Shaping a minibinder against DsbD

A tryptophan sits on a strand of the thiol:disulfide interchange protein DsbD from Pirellulaceae, forming an aromatic patch with a phenylalanine and two tyrosines. A 72-residue minibinder covers this patch and its surroundings with two helices and a strand. All structures and outcomes here are computer predictions rather than measurements, with binding judged by how a model scores the interface.

Target: MVSLFLAAVLATVVSDQPVTQQNYAQAYQSAHDEGKPLVVVVGAEWCPACVTLKEQTIAQMKAEGEFSEVSMAIVDQDAEPALAAQLKRGQSIPQIIVFSPQTSGGWKRTQMTGFQTRATIRTVLKRAKQRILGS

Starting binder: QQKHKKKVSLKNGEQAVEEDDPEDDKETAIEIGILIIIAIQEANKSGKGKTKKWAKKMYKEGLKAIKKALNQ

In silico complex, binder last:
Amino acid sequence: MVSLFLAAVLATVVSDQPVTQQNYAQAYQSAHDEGKPLVVVVGAEWCPACVTLKEQTIAQMKAEGEFSEVSMAIVDQDAEPALAAQLKRGQSIPQIIVFSPQTSGGWKRTQMTGFQTRATIRTVLKRAKQRILGS
Amino acid sequence: QQKHKKKVSLKNGEQAVEEDDPEDDKETAIEIGILIIIAIQEANKSGKGKTKKWAKKMYKEGLKAIKKALNQ
């Protein structure tokens, strides 16, 4: 019964995709298909500010629904150095990049480098969402 | 042609840089597609065995994103 075994393997692979660490390609696909901002966070596991940003700031904002209308990817620069190098502006971490689809069909990029607060991230996301809604 | 980067100074010690040239918006859309390709190539190097059908699908999505940006 090779067909049954193959189907079970394919279903397992789809179910096993790391939802908590959406890769950049998956996050883009969701953002593009749903017409919403793409948020990319670049950091490293050894970086205390990056851990605080991910595990406290972003986690709290996610629990409060502030990321419900964005797509998010987290990029570890040690695991994905080429991708991180293309995303970063300067050498500091963490960095947060927000890509906003535009009515023109293009995308606008907003770069945040260094320490980030919930207030700052919220403001940038509000601006990104307002551009999508069409002004 | 010179990129004009608009710094959005939100609060003390915080800054965001926003590009305000519409041609940069198209360049950014192309960059997004290229970033997908880089991400897949990098995953293939470091994550052998998990990349068969999934990687091919994501590679096609990257090419589609680039094509769409070029056809805007």
């Amino acid at each position: 019964m090779v067909s049954l075994f193959l189907a079970a393997v394919l279903a397992t692979v789809v179910s096993d995709q790391p939802v908590t660490q959406q890769n950049y390609a998956q996050a883009y696909q969701s953002a593009h298909d749903e017409g919403k901002p793409l948020v990319v966070v670049v950091g490293a596991e050894w970086c205390p500010a990056c851990v605080t940003l991910k595990e406290q700031t972003i986690a709290q904002m996610k629990a409060e629904g502030e990321f419900s209308e964005v797509s998010m990817a987290i990029v570890d620069q040690d695991a994905e150095p080429a991708l991180a190098a293309q995303l970063k502006r300067g050498q500091s971490i963490p960095q947060i990049i927000v890509f906003s689809p535009q009515t023109s069909g293009g995308w606008k990029r907003t770069q945040m480098t260094g320490f980030q607060t919930r207030a700052t991230i919220r403001t940038v996301l509000k601006r990104a969402k307002q551009r999508i809604l069409g002004s | 042609q010179q990129k004009h980067k608009k710094k959005v100074s939100l609060k003390n010690g915080e800054q965001a840089v926003e590009e305000d040239d519409p041609e940069d918006d198209k360049e950014t859309a192309i960059e997004i597609g290229i970033l997908i390709i880089i991400a897949i190539q990098e995953a293939n190097k470091s994550g052998k065995g998990k990349t068969k059908k999934w990687a091919k699908k994501m590679y096609k999505e990257g090419l589609k994103a680039i094509k769409k940006a070029l056809n805007q």

Each variant is made from and compared with the parent sequence, meaning the best design so far. Residues belong to the binder unless identified as the target's.

Q: What does isoleucine do in place of Ala65, which rests against target Tyr28 from the second helix?

A: The substitution is computed to be favorable and is kept. Ile65 meets the same ring, probably covering it more fully. Elsewhere, Ile40 gains contact with target Ala25, while Asp25 leaves target Trp107.

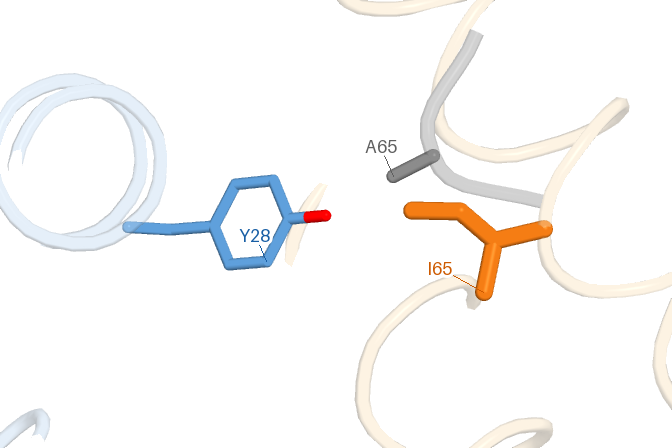
Isoleucine in place of Ala65 beside target Tyr28, with the old side chain gray, the new one orange and target residues blue. Here and below, any dashes link polar atoms that lie close in one sampled model; a bond that most other predictions lack is treated as absent in the text.

Q: What about alanine in place of Ile40, the first-helix residue touching target Ala25?

A: This is expected to hurt. Ala40 has no stable target contact, suggesting that a methyl group is too short to span the gap.

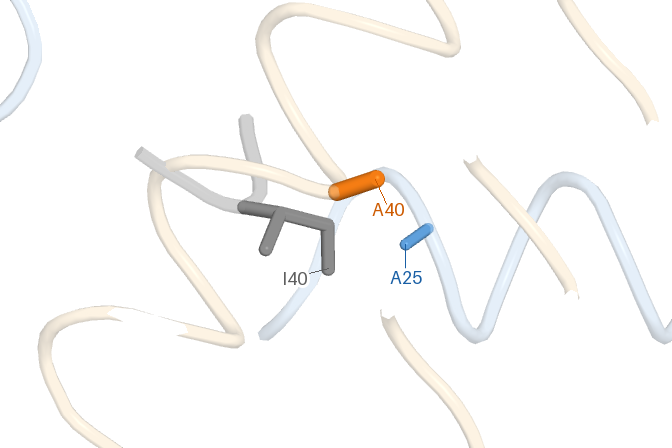
Alanine in place of Ile40, near target Ala25.

Q: How do leucine in place of Glu42 and valine in place of Ile65 fare? Glu42, on the first helix, hydrogen-bonds to the backbone of target Ala82 and Leu83, while Ile65 touches target Tyr28.

A: The pair comes out behind in the prediction. Leucine cannot make those side-chain hydrogen bonds, and valine only grazes the tyrosine. Either loss could be responsible.

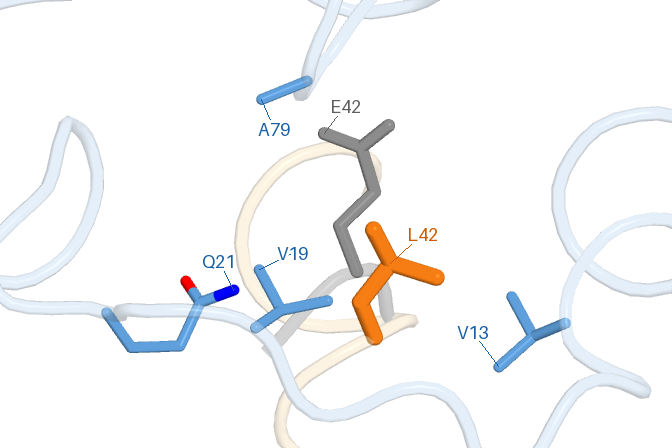
Leucine in place of Glu42, with target Val13, Val19, Gln21 and Ala79.

Q: What follows from glutamine in place of Ile34 and phenylalanine in place of Ile65? The isoleucines touch target Gln86 and Tyr28, respectively.

A: The variant is inferior by the score. The model cannot place it reliably, so no contacts are available to explain why.

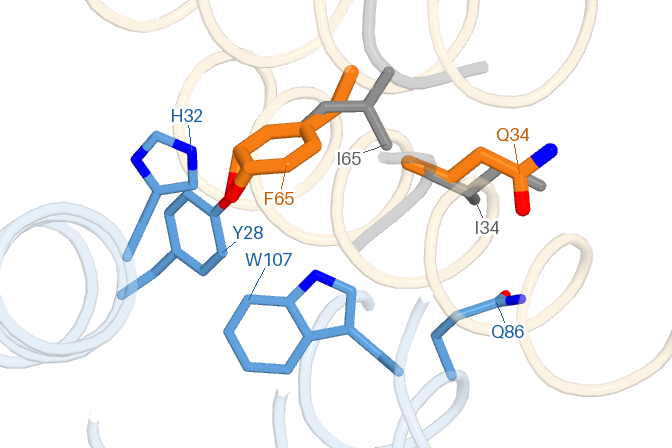
Phenylalanine in place of Ile65 and glutamine in place of Ile34, with target Tyr28 and Gln86.

Q: Suppose we put lysine in place of Glu18, aspartate in place of Glu31, threonine in place of Ile36 and glutamate in place of Ile38? Both original glutamates form salt bridges with target arginines, Ile36 touches target Tyr28, and Ile38 meets target Ala82, Leu83 and Gln86.

A: This is expected to reduce affinity greatly, and no dependable pose emerges. Lysine may repel target Arg127 and Arg131, and the polar replacements may spoil hydrophobic packing, but their effects cannot be separated.

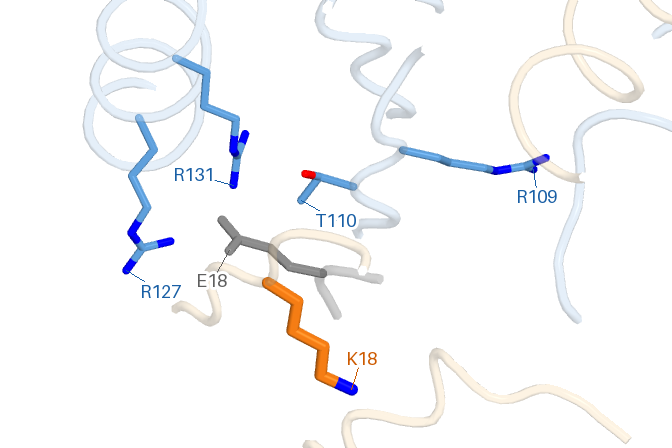
Lysine in place of Glu18, overlaid on the parent pose near target Arg127 and Arg131.

Q: How does glutamine do in place of Trp54? This second-helix tryptophan lies against target Ala25 and Gln26 and hydrogen-bonds to target Gln29.

A: It is computed to be unfavorable. Gln54 finds no lasting partner and the binder shifts, plausibly because it lacks a broad ring to rest on the target helix.

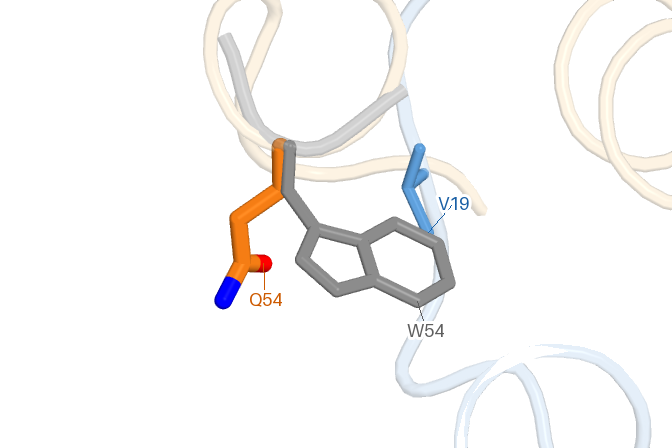
Glutamine in place of Trp54, with target Val19.

Q: What about glycine in place of Asp21 and asparagine in place of Thr51, two loop residues without stable target contacts?

A: The pair comes out ahead in the prediction and joins the parent sequence. Gly21 merely brushes target Lys108 and Asn51 stays unengaged, so the contacts leave the gain unexplained.

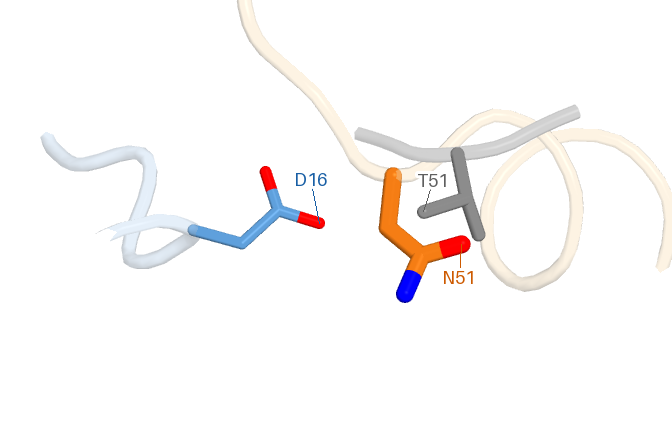
Asparagine in place of Thr51, with target Asp16.

Q: And isoleucine in place of Gly49, another loop residue with no lasting target partner?

A: It is expected to help and is carried forward. Ile49 lightly touches target Pro18 and Val19. It might also restrict the loop's flexibility, since such faint contact explains little.

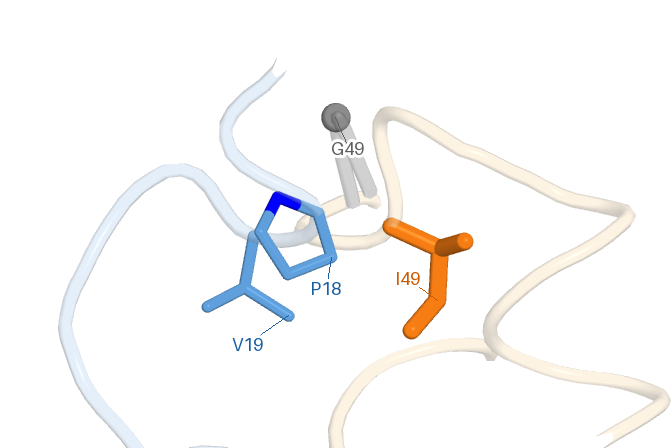
Isoleucine in place of Gly49, near target Pro18 and Val19.

Q: What happens with glutamate in place of Lys5, asparagine in place of Glu14, leucine in place of Gln15 and alanine in place of Leu35? The first three are loop residues with little or no target contact. Leu35, on the first helix, presses against target Tyr24, Leu83, Gln86, Leu87 and Phe99.

A: The variant is superior by the score and becomes the parent sequence. Ala35 retains only target Tyr24 and Leu87. The binder shifts, and Glu18 takes over from Glu19 in pairing with the backbone of target Gln111. A smaller residue 35 may allow better seating, though this comparison alone cannot assign credit.

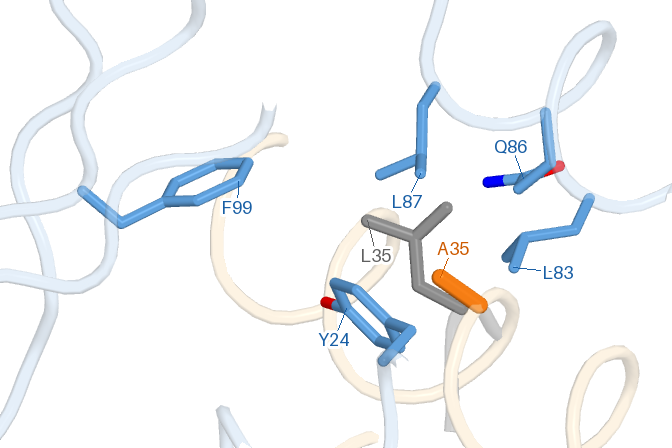
Alanine in place of Leu35, among target Tyr24, Leu83, Gln86, Leu87 and Phe99.

Q: What does tyrosine do in place of Glu42, which bonds to the backbone of target Ala82 and Leu83 but lies near the like-charged target Glu80?

A: The prediction is about level, so the parent sequence stays. Tyr42 bonds to the backbone of target Ala79 and leans on target Glu80, apparently an even trade.

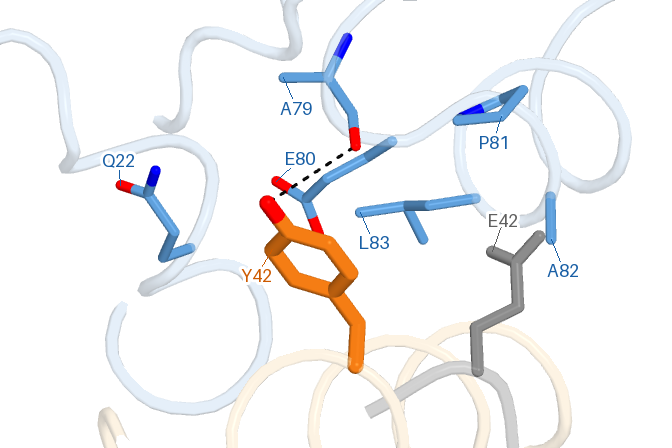
Tyrosine in place of Glu42, near target Ala79, Glu80, Ala82 and Leu83.

Q: How about proline in place of Ile32, which nestles against target Tyr28, Phe99 and Trp107?

A: It comes out far behind in the prediction. Pro32 reaches the same rings, but the binder moves and Glu18 loses its pairing with target Gln111. Proline lacks a backbone amide hydrogen and probably distorts the first helix.

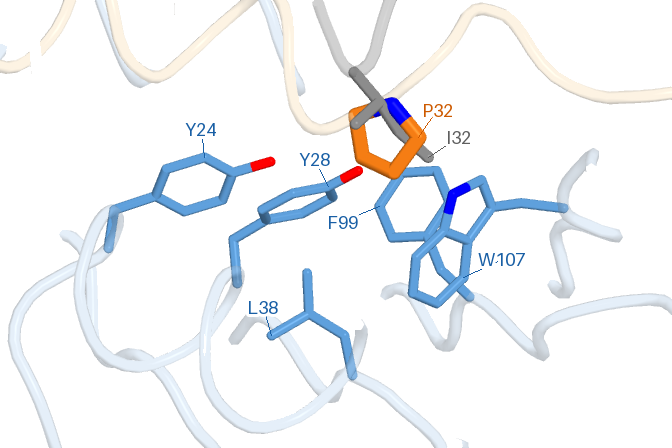
Proline in place of Ile32, among target Tyr24, Tyr28, Phe99 and Trp107.

Q: What comes of glycine in place of Leu15, glutamate in place of Ala16, valine in place of Ile34 and phenylalanine in place of Trp54? Leu15 skims the target around Gly114, Ala16 pairs with target Thr113, Ile34 touches target Gln86, and Trp54 meets target Ala25, Gln26 and Gln29.

A: The set is computed to be neutral and is not kept. Gly15 adds a backbone bond to target Phe115, while positions 16 and 34 keep their partners. Phe54 preserves the packing without the hydrogen bond, suggesting that the ring matters more.

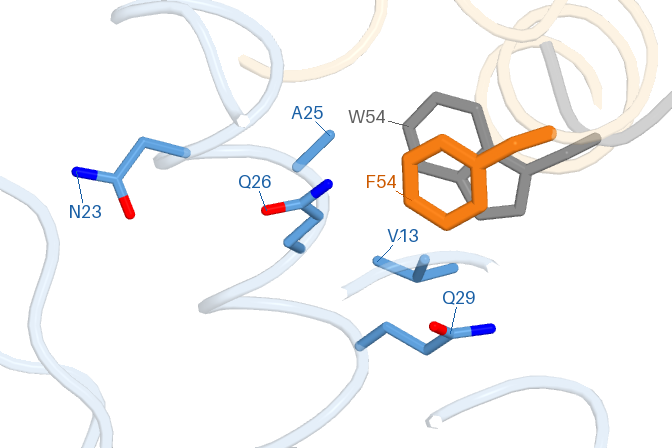
Phenylalanine in place of Trp54, near target Ala25, Gln26 and Gln29.

Q: What about tyrosine in place of Leu15, which only skims target Thr113, Gly114 and Gln116?

A: Predicted affinity hardly moves, and leucine stays. The ring settles against target Gly114, Phe115 and Gln116, but Asp25 loses a hydrogen bond to target Gln102, perhaps offsetting any gain.

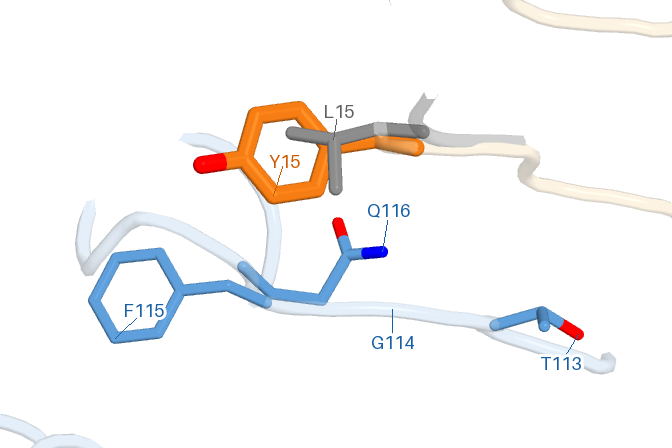
Tyrosine in place of Leu15, beside target Thr113 through Gln116.

Q: How does leucine fare in place of Ile38, on the first helix against target Ala82, Leu83 and Gln86?

A: The two are comparable by the score, and isoleucine remains. Leucine touches the same three residues, so this surface seems to accept either shape.

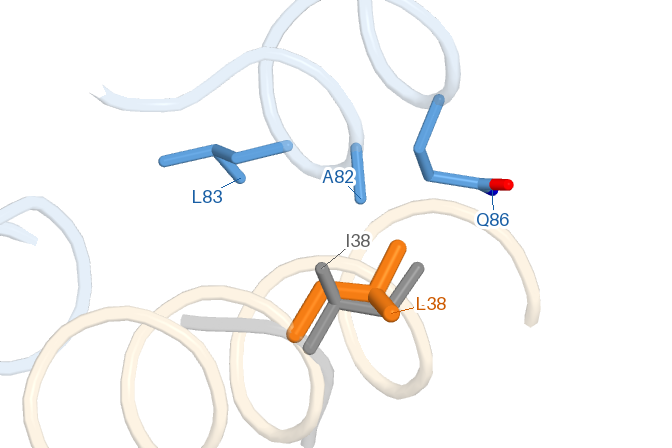
Leucine in place of Ile38, with target Ala82, Leu83 and Gln86.

Q: What if we put asparagine in place of Glu18, tyrosine in place of Glu19, alanine in place of Pro22 and threonine in place of Lys57? On the strand, Glu18 pairs with target Gln111 and Glu19 forms a salt bridge with target Arg131. The other two only graze the target.

A: The combination is expected to reduce affinity. Asn18 disengages, Tyr19 touches target Lys108 and Thr110 without the salt bridge, and Asp20 loses its backbone bonds to target Lys108 and Arg109. A loosened strand is a likely cause, though no substitution is isolated.

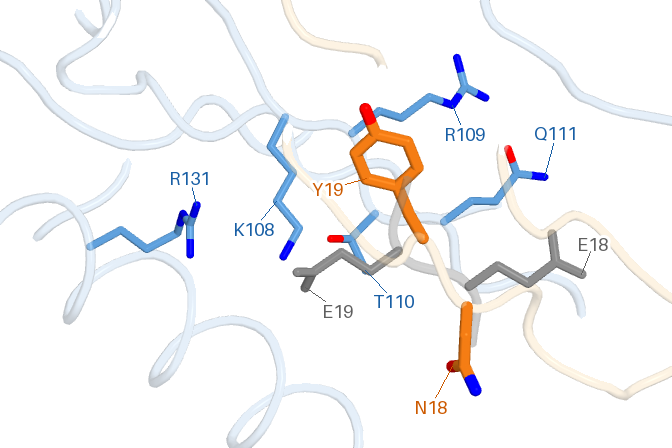
Tyrosine in place of Glu19 and asparagine in place of Glu18, with target Lys108 through Gln111 and Arg131.

Q: What does proline do in place of Ala16, a strand residue paired with the backbone of target Thr113?

A: It is expected to make little difference and is not adopted. Pro16 loses that bond and makes only glancing contacts, so pairing at this end of the strand appears dispensable.

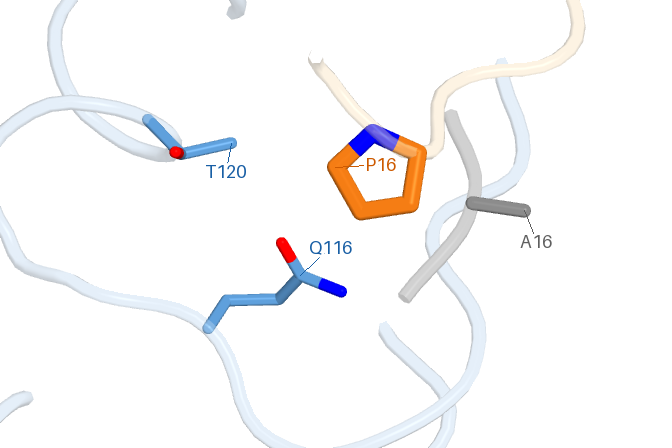
Proline in place of Ala16, with target Gln116 and Thr120.

Q: How about serine in place of Glu42 and asparagine in place of Trp54? Glu42 bonds to target Ala82 and Leu83, and Trp54 covers target Ala25 and Gln26.

A: Together they are computed to be unfavorable. Ser42 loses stable contact, Asn54 keeps only a hydrogen bond to target Gln29, and the strand pairing shifts. Shorter reach at either position could explain this.

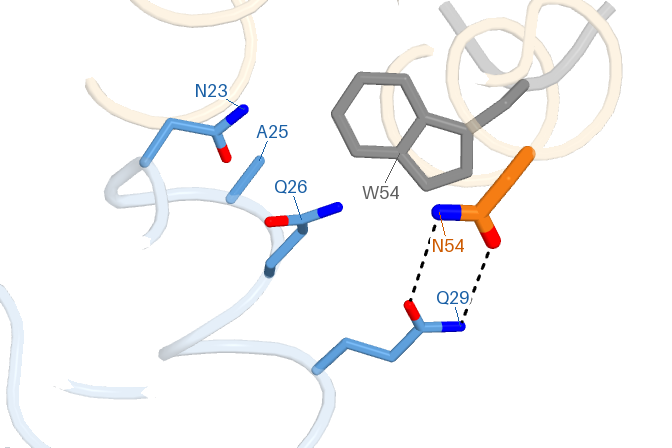
Asparagine in place of Trp54, near target Asn23, Ala25, Gln26 and Gln29.

Q: What happens with leucine in place of Ala35, which touches target Tyr24 and Leu87?

A: Restoring leucine is expected to hurt. It regains target Leu83, Gln86 and Phe99, but the strand slips back to its earlier pairing. This single substitution supports the idea that a small residue here seats the whole binder better, despite touching less.

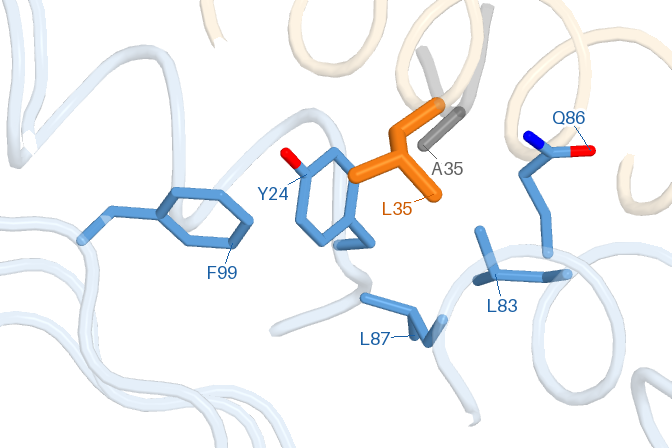
Leucine in place of Ala35, among target Tyr24, Leu83, Gln86, Leu87 and Phe99.

The best design carries Glu5, Asn14, Leu15, Gly21, Ala35, Ile49, Asn51 and Ile65. It comes out far ahead of the start in the prediction, with a confidently modelled interface.

Final binder: QQKHEKKVSLKNGNLAVEEDGPEDDKETAIEIGIAIIIAIQEANKSGKIKNKKWAKKMYKEGLKIIKKALNQ

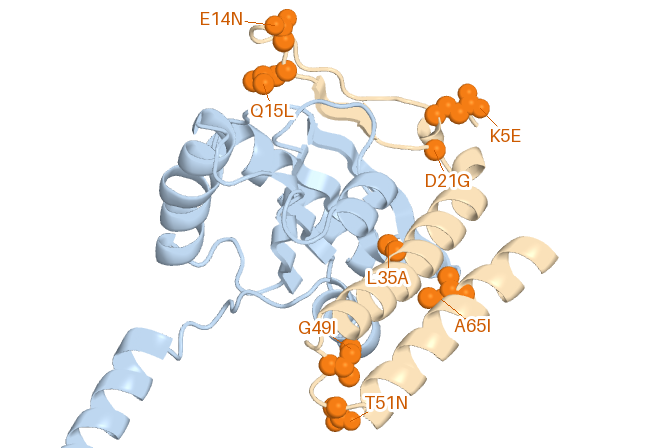
The final complex, with the target pale blue, the binder pale orange and side chains that differ from the start as orange spheres.

Against this target, the predictions favor an unbroken first helix with a hydrophobic face: Ile32 and Ile36 on the aromatic patch, a small alanine at 35, isoleucine or leucine at 38, and isoleucine over alanine at 40. Position 42 accepts glutamate or tyrosine, both long enough to hydrogen-bond to the target backbone. On the second helix, they favor an aromatic ring at 54 and isoleucine at 65 against target Tyr28. Isoleucine is also preferred to glycine at loop position 49, for less clear reasons.

Along the polar edge, the favored design pairs its backbone at 18 and 20 with the target strand, while acidic residues at 19, 20 and 31 meet target arginines. The predictions argue against proline at 32, leucine at 35 and a polar amide at 54 and, less certainly because those substitutions came in groups, against replacing the glutamates at 18, 19 and 31.